A nanobody on the loop-and-helix face of a bacterial alpha/beta hydrolase

The target is an alpha/beta hydrolase from bacteria, and the binder is a nanobody. The surface it covers centres on a target loop running from F36 to P42, rich in aromatic residues and prolines, with backbone groups open to hydrogen bonding. On one side lie L52 and R56, on a helix. On the other are the polar loop D14 to N16, the serines S148 and S151, and the acidic D118 and D153. All structures and outcomes described here are computed by a prediction model; no assay has tested them. Residues are numbered sequentially along each chain, so binder numbers follow no antibody scheme.

Target sequence: MAESVSVLYCPGLDGNAREMEPVVELLPDHVRVEPFYYPTLPRVSFEELARLIAIRLQERPGGRRLLAGCSFGGAVAQMVALLQPGCLDGLFLVVTFNHEAEAFASMLGRAAVKVLPDFVLRPVTRALARWKLAGGLDEESNERFLKSITSVDPRLLAARLAMLKGFDVRARLGEIKIPVDVVYSSDDPISASPAQLEGWKRLPEGRVSGVKGGHVAQRQAPEDIARLLLAWIERVTGAK

Starting binder sequence: EVQLVESGGGLVQAGGSLRLSCVASGIKGPIYGGAWYRQPPGNERDWVATIYGGTKYYADSVKGRFTVSRDNAKNTLYLQMNSLEPEDTATYYCWDDKYRIWGQGTLVTVSS

A model of the two together, with the target as the first chain:
Amino acid sequence: MAESVSVLYCPGLDGNAREMEPVVELLPDHVRVEPFYYPTLPRVSFEELARLIAIRLQERPGGRRLLAGCSFGGAVAQMVALLQPGCLDGLFLVVTFNHEAEAFASMLGRAAVKVLPDFVLRPVTRALARWKLAGGLDEESNERFLKSITSVDPRLLAARLAMLKGFDVRARLGEIKIPVDVVYSSDDPISASPAQLEGWKRLPEGRVSGVKGGHVAQRQAPEDIARLLLAWIERVTGAK
Amino acid sequence: EVQLVESGGGLVQAGGSLRLSCVASGIKGPIYGGAWYRQPPGNERDWVATIYGGTKYYADSVKGRFTVSRDNAKNTLYLQMNSLEPEDTATYYCWDDKYRIWGQGTLVTVSS
């Protein structure tokens, strides 16, 4: 009988943990993925999110403390490892980055969301997300992603984007001594960029794998993501 | 189907109090975090308060006057509003980050 394993999962900018569902459906019953739902805050920092996530990890029964994150959530998960040392036993990063990607700098910032009404903000946010974030997505995945990102308060998106401004942990990746598995997506201009892939080489216990797909690889390659997630769990826990 | 239903709004004189409720139905597990927003007449929705785990957050305009809380046995979020001012007049909405849905709103009118 395999022992229960639980992974806390940090979703992307829109806070949509449902993008992980196709992967979760392929996992054995003893492996659970618990979403971390971001607090609704117009101003939030990596320090505050890391504190809240560390609390969630400690509220669980004993065993290994496993954290995963995708895109924005991958940046959050890296900052948890750096700002709350000793709270994690393993890190699983999907379609993410170790320093600010140009695509996020092009999205609407806090100044625009302060002065423009929602009926202008929503279609502009959708257009920018389609242009900058939806690369490599098939039409169905594109529509799901765009619907999800436009369903969130634009002021929350702007706050999360503000956290990414100047984000760069490359000089600190060597501090993350726990096993870190990184999954990039080959058609994703964000996670597959040469600069991002070069950065991961600084991880002392890093392992980097590619899957075929765009920025929402969990829907486009769920079998490959599930296989890599299970291999990472085995690497961290030693259990088969 | 997951739904959020706000209640407790009404007409109140300045200085008065109201308690808003947001009942969540069709959810799996307890509410860990949720938020209140308000939409004044002719304006956009503004964030009011958030409860997340054991932590509470407030907009500056309501800090000290409003209290957010929850009762997980009843799947309900609350907003206790004291020392109400005419500027607090708005339709109040709750939002759940897990299910990513809004309630239908409850109108609060604060008269001078």

In the starting design, the binder's framework residues Y37, E44 and W47 hold target residues D153, D118 and T40. Its three CDR loops cover the rest of the surface.

The first trial combines two mutations, Y52H in CDR2 and R100G in CDR3. Y52 packs against target residues F36, Y37, P39 and L52 and hydrogen-bonds to the backbone of Y37. R100 bonds to S148, S151 and the backbone of D14, and packs on N16. In the Y52H, R100G variant, the binder's predicted hold on the target is far weaker. The model finds no dependable placement for either new residue. Glycine has no side chain to replace arginine's contacts, a likely part of the loss, but the pair leaves each share unresolved. The starting design remains the running best.

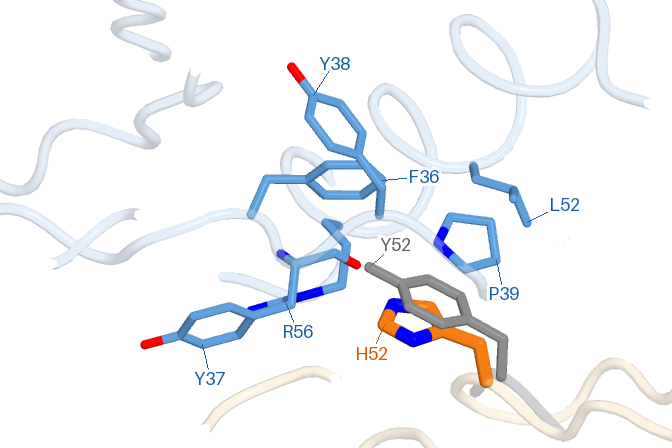
Close-up of Y52H laid onto the earlier design's pose, with the old side chain gray, the new one orange and target residues, including F36, Y37 and P39, blue. Each close-up shows one of several predicted models, with close polar atoms joined by dashes; only those that persist from model to model count as bonds in the text.

The next trial makes G33N in CDR1, Y52H in CDR2 and K98E in CDR3. G33 has no steady contact with the target, Y52 has the contacts just described, and K98 packs on the target's Y37. What this variant does to predicted binding, relative to the running best, is improve it. N33 now hydrogen-bonds to T40 and to the backbones of Y38 and T40. H52 keeps the bond to Y37's backbone and packs on F36 and P39, while E98 still rests on Y37. A few contacts vanish elsewhere, including D97's bond to T40. The polar asparagine probably helps by meeting polar groups that glycine left unused, though the three mutations are not separated. All three are carried forward.

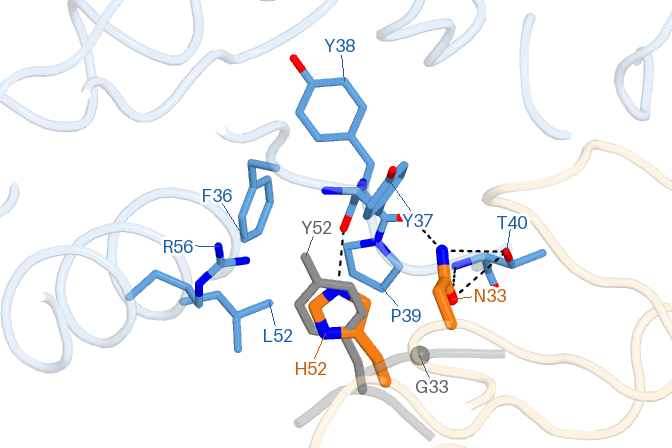
Close-up of Y52H and G33N beside target residues including F36, Y37, Y38, P39 and T40.

From this new running best, a trial pairs G53Y in CDR2 with R100Q in CDR3. G53 makes no steady contact; R100 bonds to S151 and the backbones of D14 and S148, and packs on N16. According to the prediction, the pair makes the binder better at holding the target. Y53 packs on F36 and R56, while Q100 is modelled with only its packing on N16. The new aromatic contact may outweigh the lost bonds, but the pair cannot be divided. Both mutations are kept.

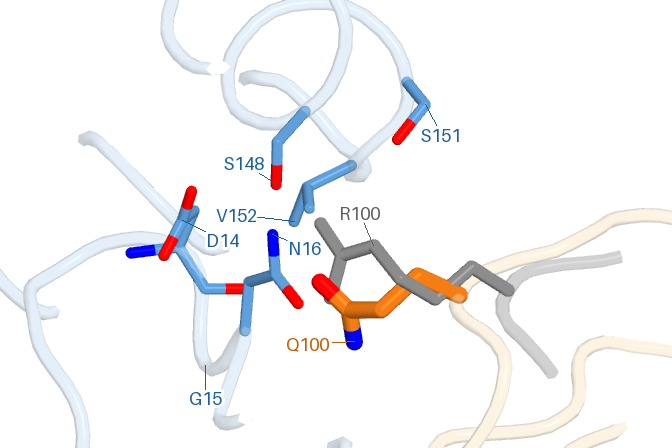
Close-up of R100Q beside target residues including D14, N16, S148 and S151.

G34M, in CDR1, is tried alone. G34 has no steady contact with the target. Following G34M, the modelled complex with the target is more stable. Yet M34 has no steady contact either, so the contacts do not explain the gain. An indirect effect is possible: glycine is unusually flexible, and replacing it may steady the loop. M34 joins the running best.

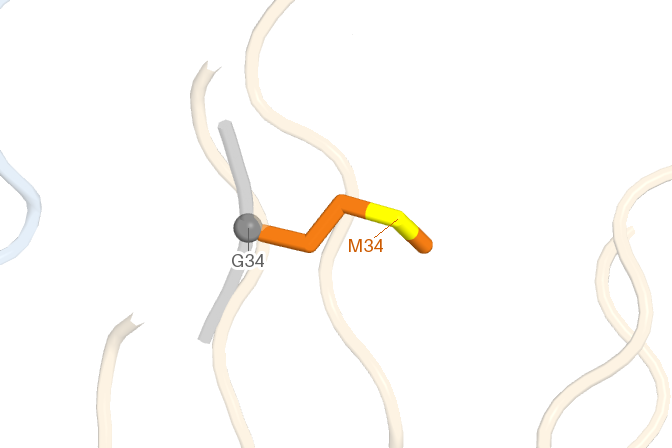
Close-up of G34M, where no target residue is close enough to be drawn.

Two of the newer residues change in the next trial, by N33Y and Y53I. N33 bonds to T40 and to the backbones of Y38 and T40, and packs on P39; Y53 packs on F36 and R56. Where N33Y and Y53I are made, this binder's predicted affinity slips badly. Neither new side chain gets a trustworthy position. Tyrosine is much bulkier than asparagine, and isoleucine lacks an aromatic ring; either change could be responsible. The running best stands.

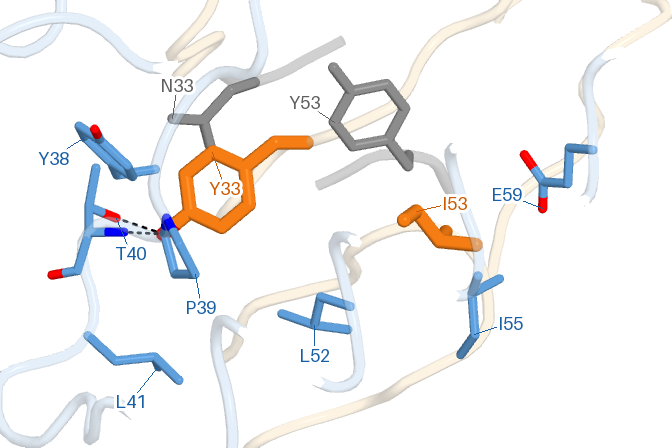
Close-up of N33Y and Y53I beside target residues including Y38, P39, T40 and L52.

N33V and E98K come next. N33 has the same bonds to Y38 and T40, and E98 packs on the target's Y37. The binder with N33V and E98K is predicted to be a much weaker hit than the running best. Again the model offers no reliable pose. Valine's side chain cannot form hydrogen bonds, which probably matters here, but the return to lysine at 98 may contribute too. Neither mutation is kept.

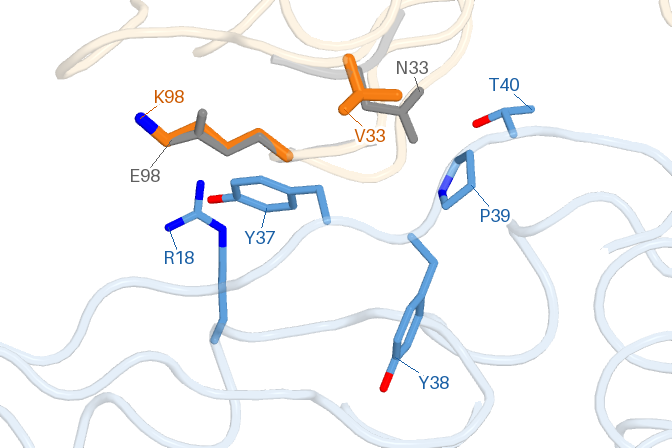
Close-up of N33V and E98K laid onto the earlier design's pose, with target residues including R18, Y37, Y38 and T40.

N33D tests position 33 alone, against the same N33 contacts. In the N33D variant, the binder's predicted hold on the target is far weaker. D33 still bonds to T40's side chain and backbone and packs on P39 and T40, but the bond to Y38's backbone is gone. Farther away, E44 loses its bond to D118's backbone. Aspartate is almost the same size as asparagine, so its negative charge is the likelier problem. N33 stays.

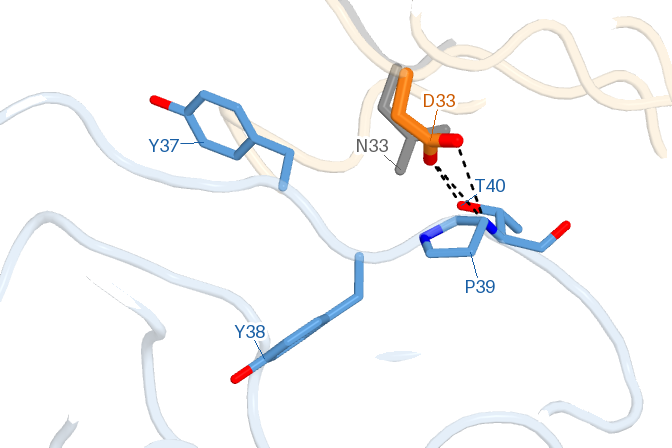
Close-up of N33D beside target residues Y37, Y38, P39 and T40.

Another trial combines Y57R in CDR2 with E98L and Y99F in CDR3. Y57 packs on L41, E98 on Y37 and Y99 on R18. What this variant does to predicted binding, relative to the running best, is reduce it greatly. The pose shifts. R57 has only marginal contact with P42 and E48, L98 still packs on Y37, and F99 touches nothing steadily. N33 loses its bonds to Y38 and T40, gaining one to Y37's backbone. That loss of polar contacts probably weakens the complex, but which mutation causes the shift is unclear. None is adopted.

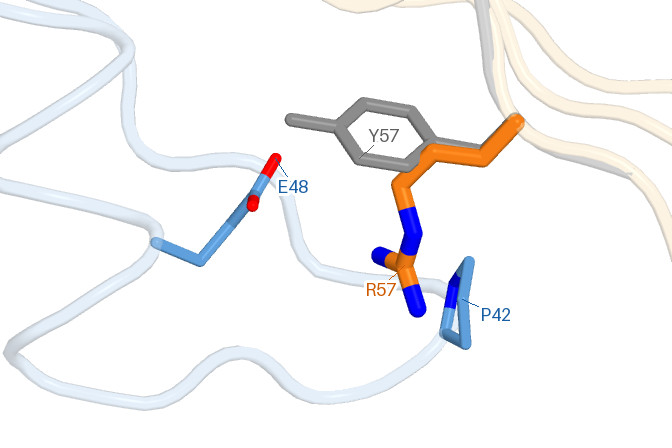
Close-up of Y57R with the old binder laid onto the new pose, beside target residues P42 and E48.

Next come Y53F, D97Q and Q100F. Y53 packs on F36 and R56, and D97 lies only lightly against the loop around T40. Q100, as now modelled, bonds to S148 and D14's backbone and packs on N16. According to the prediction, the three together make the binder worse at holding the target. F53 keeps R56 but loses F36. Q97 gains bonds to T40 and Y38's backbone, while F100 packs on D14, N16, S148 and V152 without hydrogen bonds. N33 also loses its bond to Y38's backbone. Placing a nonpolar ring among polar groups is a plausible cost, though not an isolated one. The running best is unchanged.

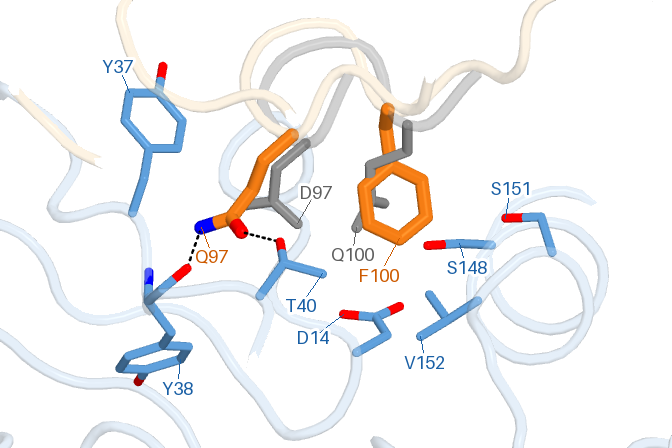
Close-up of Q100F and D97Q beside target residues including D14, Y38, T40 and S148.

The following trial makes H52S, Y53F and Q100L. H52 packs on F36 and P39 and bonds to Y37's backbone; Y53 and Q100 have the contacts just given. Following these mutations, the modelled complex with the target is far less stable. S52 only grazes P39, and F53 again keeps R56 alone. L100 packs on N16, and its own backbone bonds to S151. Serine is probably too small to replace histidine's contacts, but the other two changes may also hurt. All three are dropped.

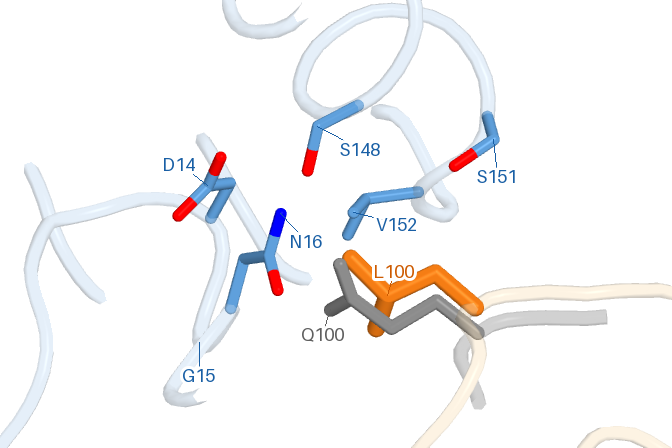
Close-up of Q100L beside target residues including D14, N16, S148 and S151.

H52M and Y53Q alter the same stretch of CDR2, where H52 holds F36, P39 and Y37's backbone and Y53 holds F36 and R56. Where H52M and Y53Q are made, this binder's predicted affinity slips badly. The model cannot place either side chain with confidence. Both mutations remove an aromatic ring beside F36, a likely weakness, though their effects remain joined. H52 and Y53 stay.

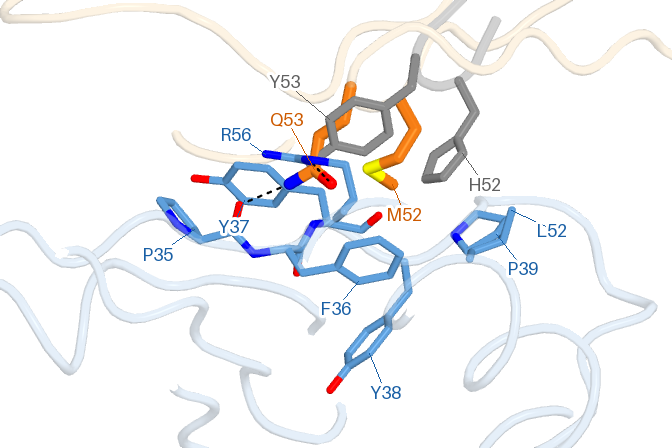
Close-up of H52M and Y53Q beside target residues including F36, Y37, P39 and R56.

N33P again changes position 33 alone, where asparagine bonds to Y38 and T40 and packs on P39. The binder with N33P is predicted to be a much weaker hit than the running best. P33 packs only on Y37. Proline's side chain cannot form hydrogen bonds, which fits the loss. The asparagine is retained.

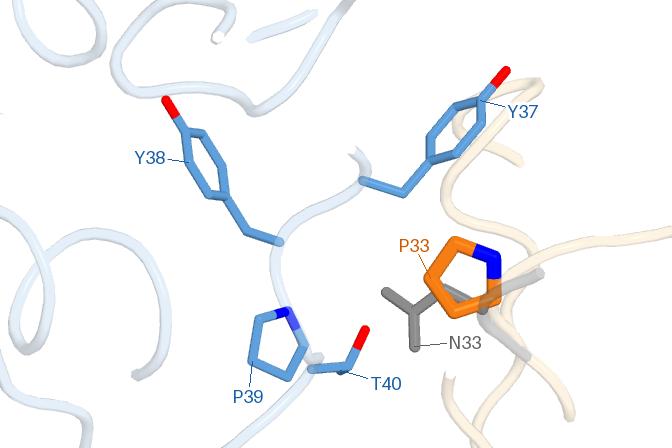
Close-up of N33P beside target residues Y37, Y38, P39 and T40.

Y32L, N33S and T50M are made together. Y32 packs on the target's Y37, N33 has its usual bonds, and T50 packs on T40 and bonds to its backbone. In this variant, the binder's predicted hold on the target is far weaker. The binder adopts a different pose, in which L32 and S33 have no steady contact and M50 packs on L52. Replacing polar threonine with nonpolar methionine may help to disrupt the original fit, but the mutations cannot be ranked. The running best carries on.

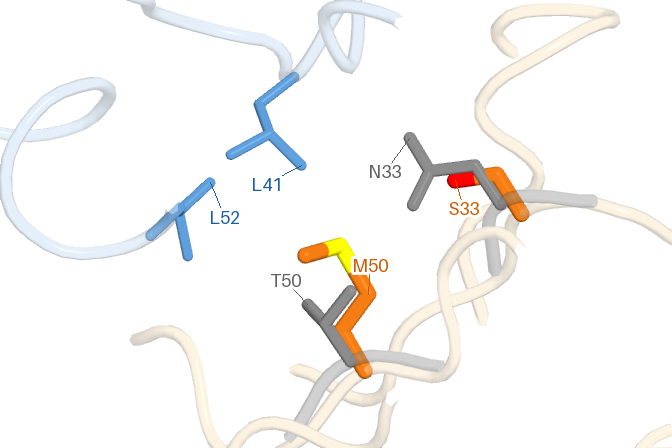
Close-up of N33S and T50M with the old binder laid onto the new pose, beside target residues L41 and L52.

The next trial makes Y53R, D97S and E98D. Y53 packs on F36 and R56, D97 sits lightly near T40, and E98 packs on Y37. What this variant does to predicted binding, relative to the running best, is reduce it greatly. R53 forms a salt bridge with E59 but sits close to R56, and the packing on F36 is lost. S97 remains a light neighbour, while D98 gains a salt bridge to R18 and a hydrogen bond to Y37. Repulsion between R53 and R56 is a plausible cost, and the new salt bridges evidently do not make up the overall loss. None of the three is kept.

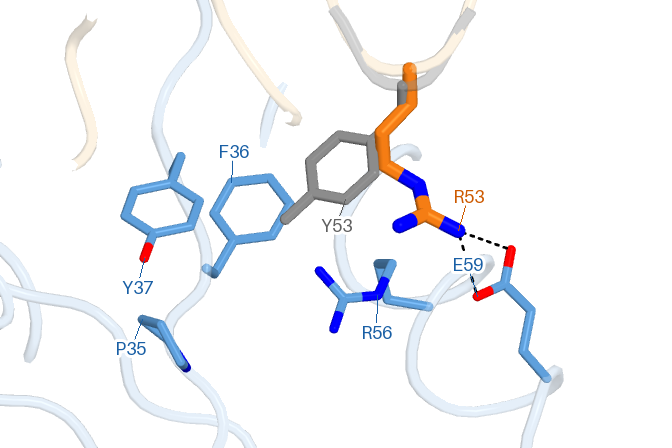
Close-up of Y53R beside target residues including F36, Y37, R56 and E59.

Y32M and A35W both fall in CDR1. Y32 packs on Y37, and A35 packs on T40. According to the prediction, the pair makes the binder far worse at holding the target. Neither new residue has a dependable position. Tryptophan is much larger than alanine and may not fit against T40, although Y32M could also contribute. Y32 and A35 remain.

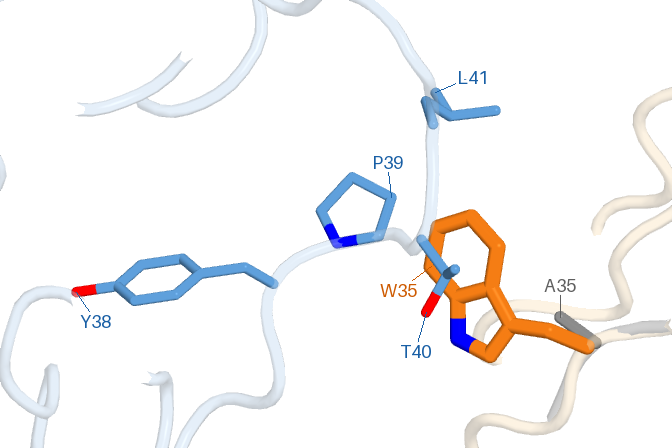
Close-up of A35W laid onto the earlier design's pose, beside target residues Y38, P39, T40 and L41.

The overall best is therefore the design completed by G34M. It carries G33N, G34M, Y52H, G53Y, K98E and R100Q, and is predicted to bind far better than the start.

Final binder sequence: EVQLVESGGGLVQAGGSLRLSCVASGIKGPIYNMAWYRQPPGNERDWVATIHYGTKYYADSVKGRFTVSRDNAKNTLYLQMNSLEPEDTATYYCWDDEYQIWGQGTLVTVSS

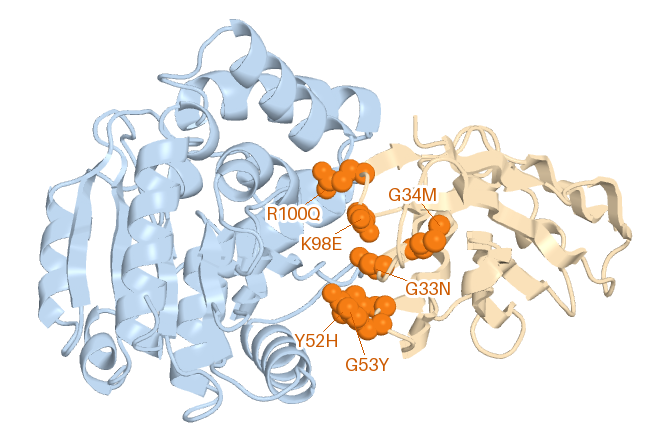
The whole final complex, with the target pale blue, the binder pale orange and the side chains that differ from the start shown as orange spheres.

The predictions favor a binder that answers the target's F36 to P42 loop with both hydrogen bonds and aromatic packing. Position 33 gives the clearest lesson: it wants neutral, polar asparagine, bonded to Y38 and T40. Aspartate and proline each fail there alone, while tyrosine, valine and serine fail in combinations. Position 52 favors histidine, which reaches F36, P39 and Y37's backbone, and position 53 favors tyrosine against F36 and R56. Their replacements all came in groups, so those preferences are less certain.

At position 100, glutamine suits the polar patch of D14, N16 and S148; glycine, phenylalanine and leucine appear only in losing combinations. Glutamate at 98 belongs to the best design, but its own value is unproven. Methionine at 34 helps without touching the target. Keeping Y32, small A35 and polar T50 is the cautious choice, as are the unvaried framework contacts from Y37, E44 and W47. The main things to avoid are a negative charge or proline at 33 and, more tentatively, a positive charge at 53 beside R56, nonpolar side chains at 100 and bulk at 35.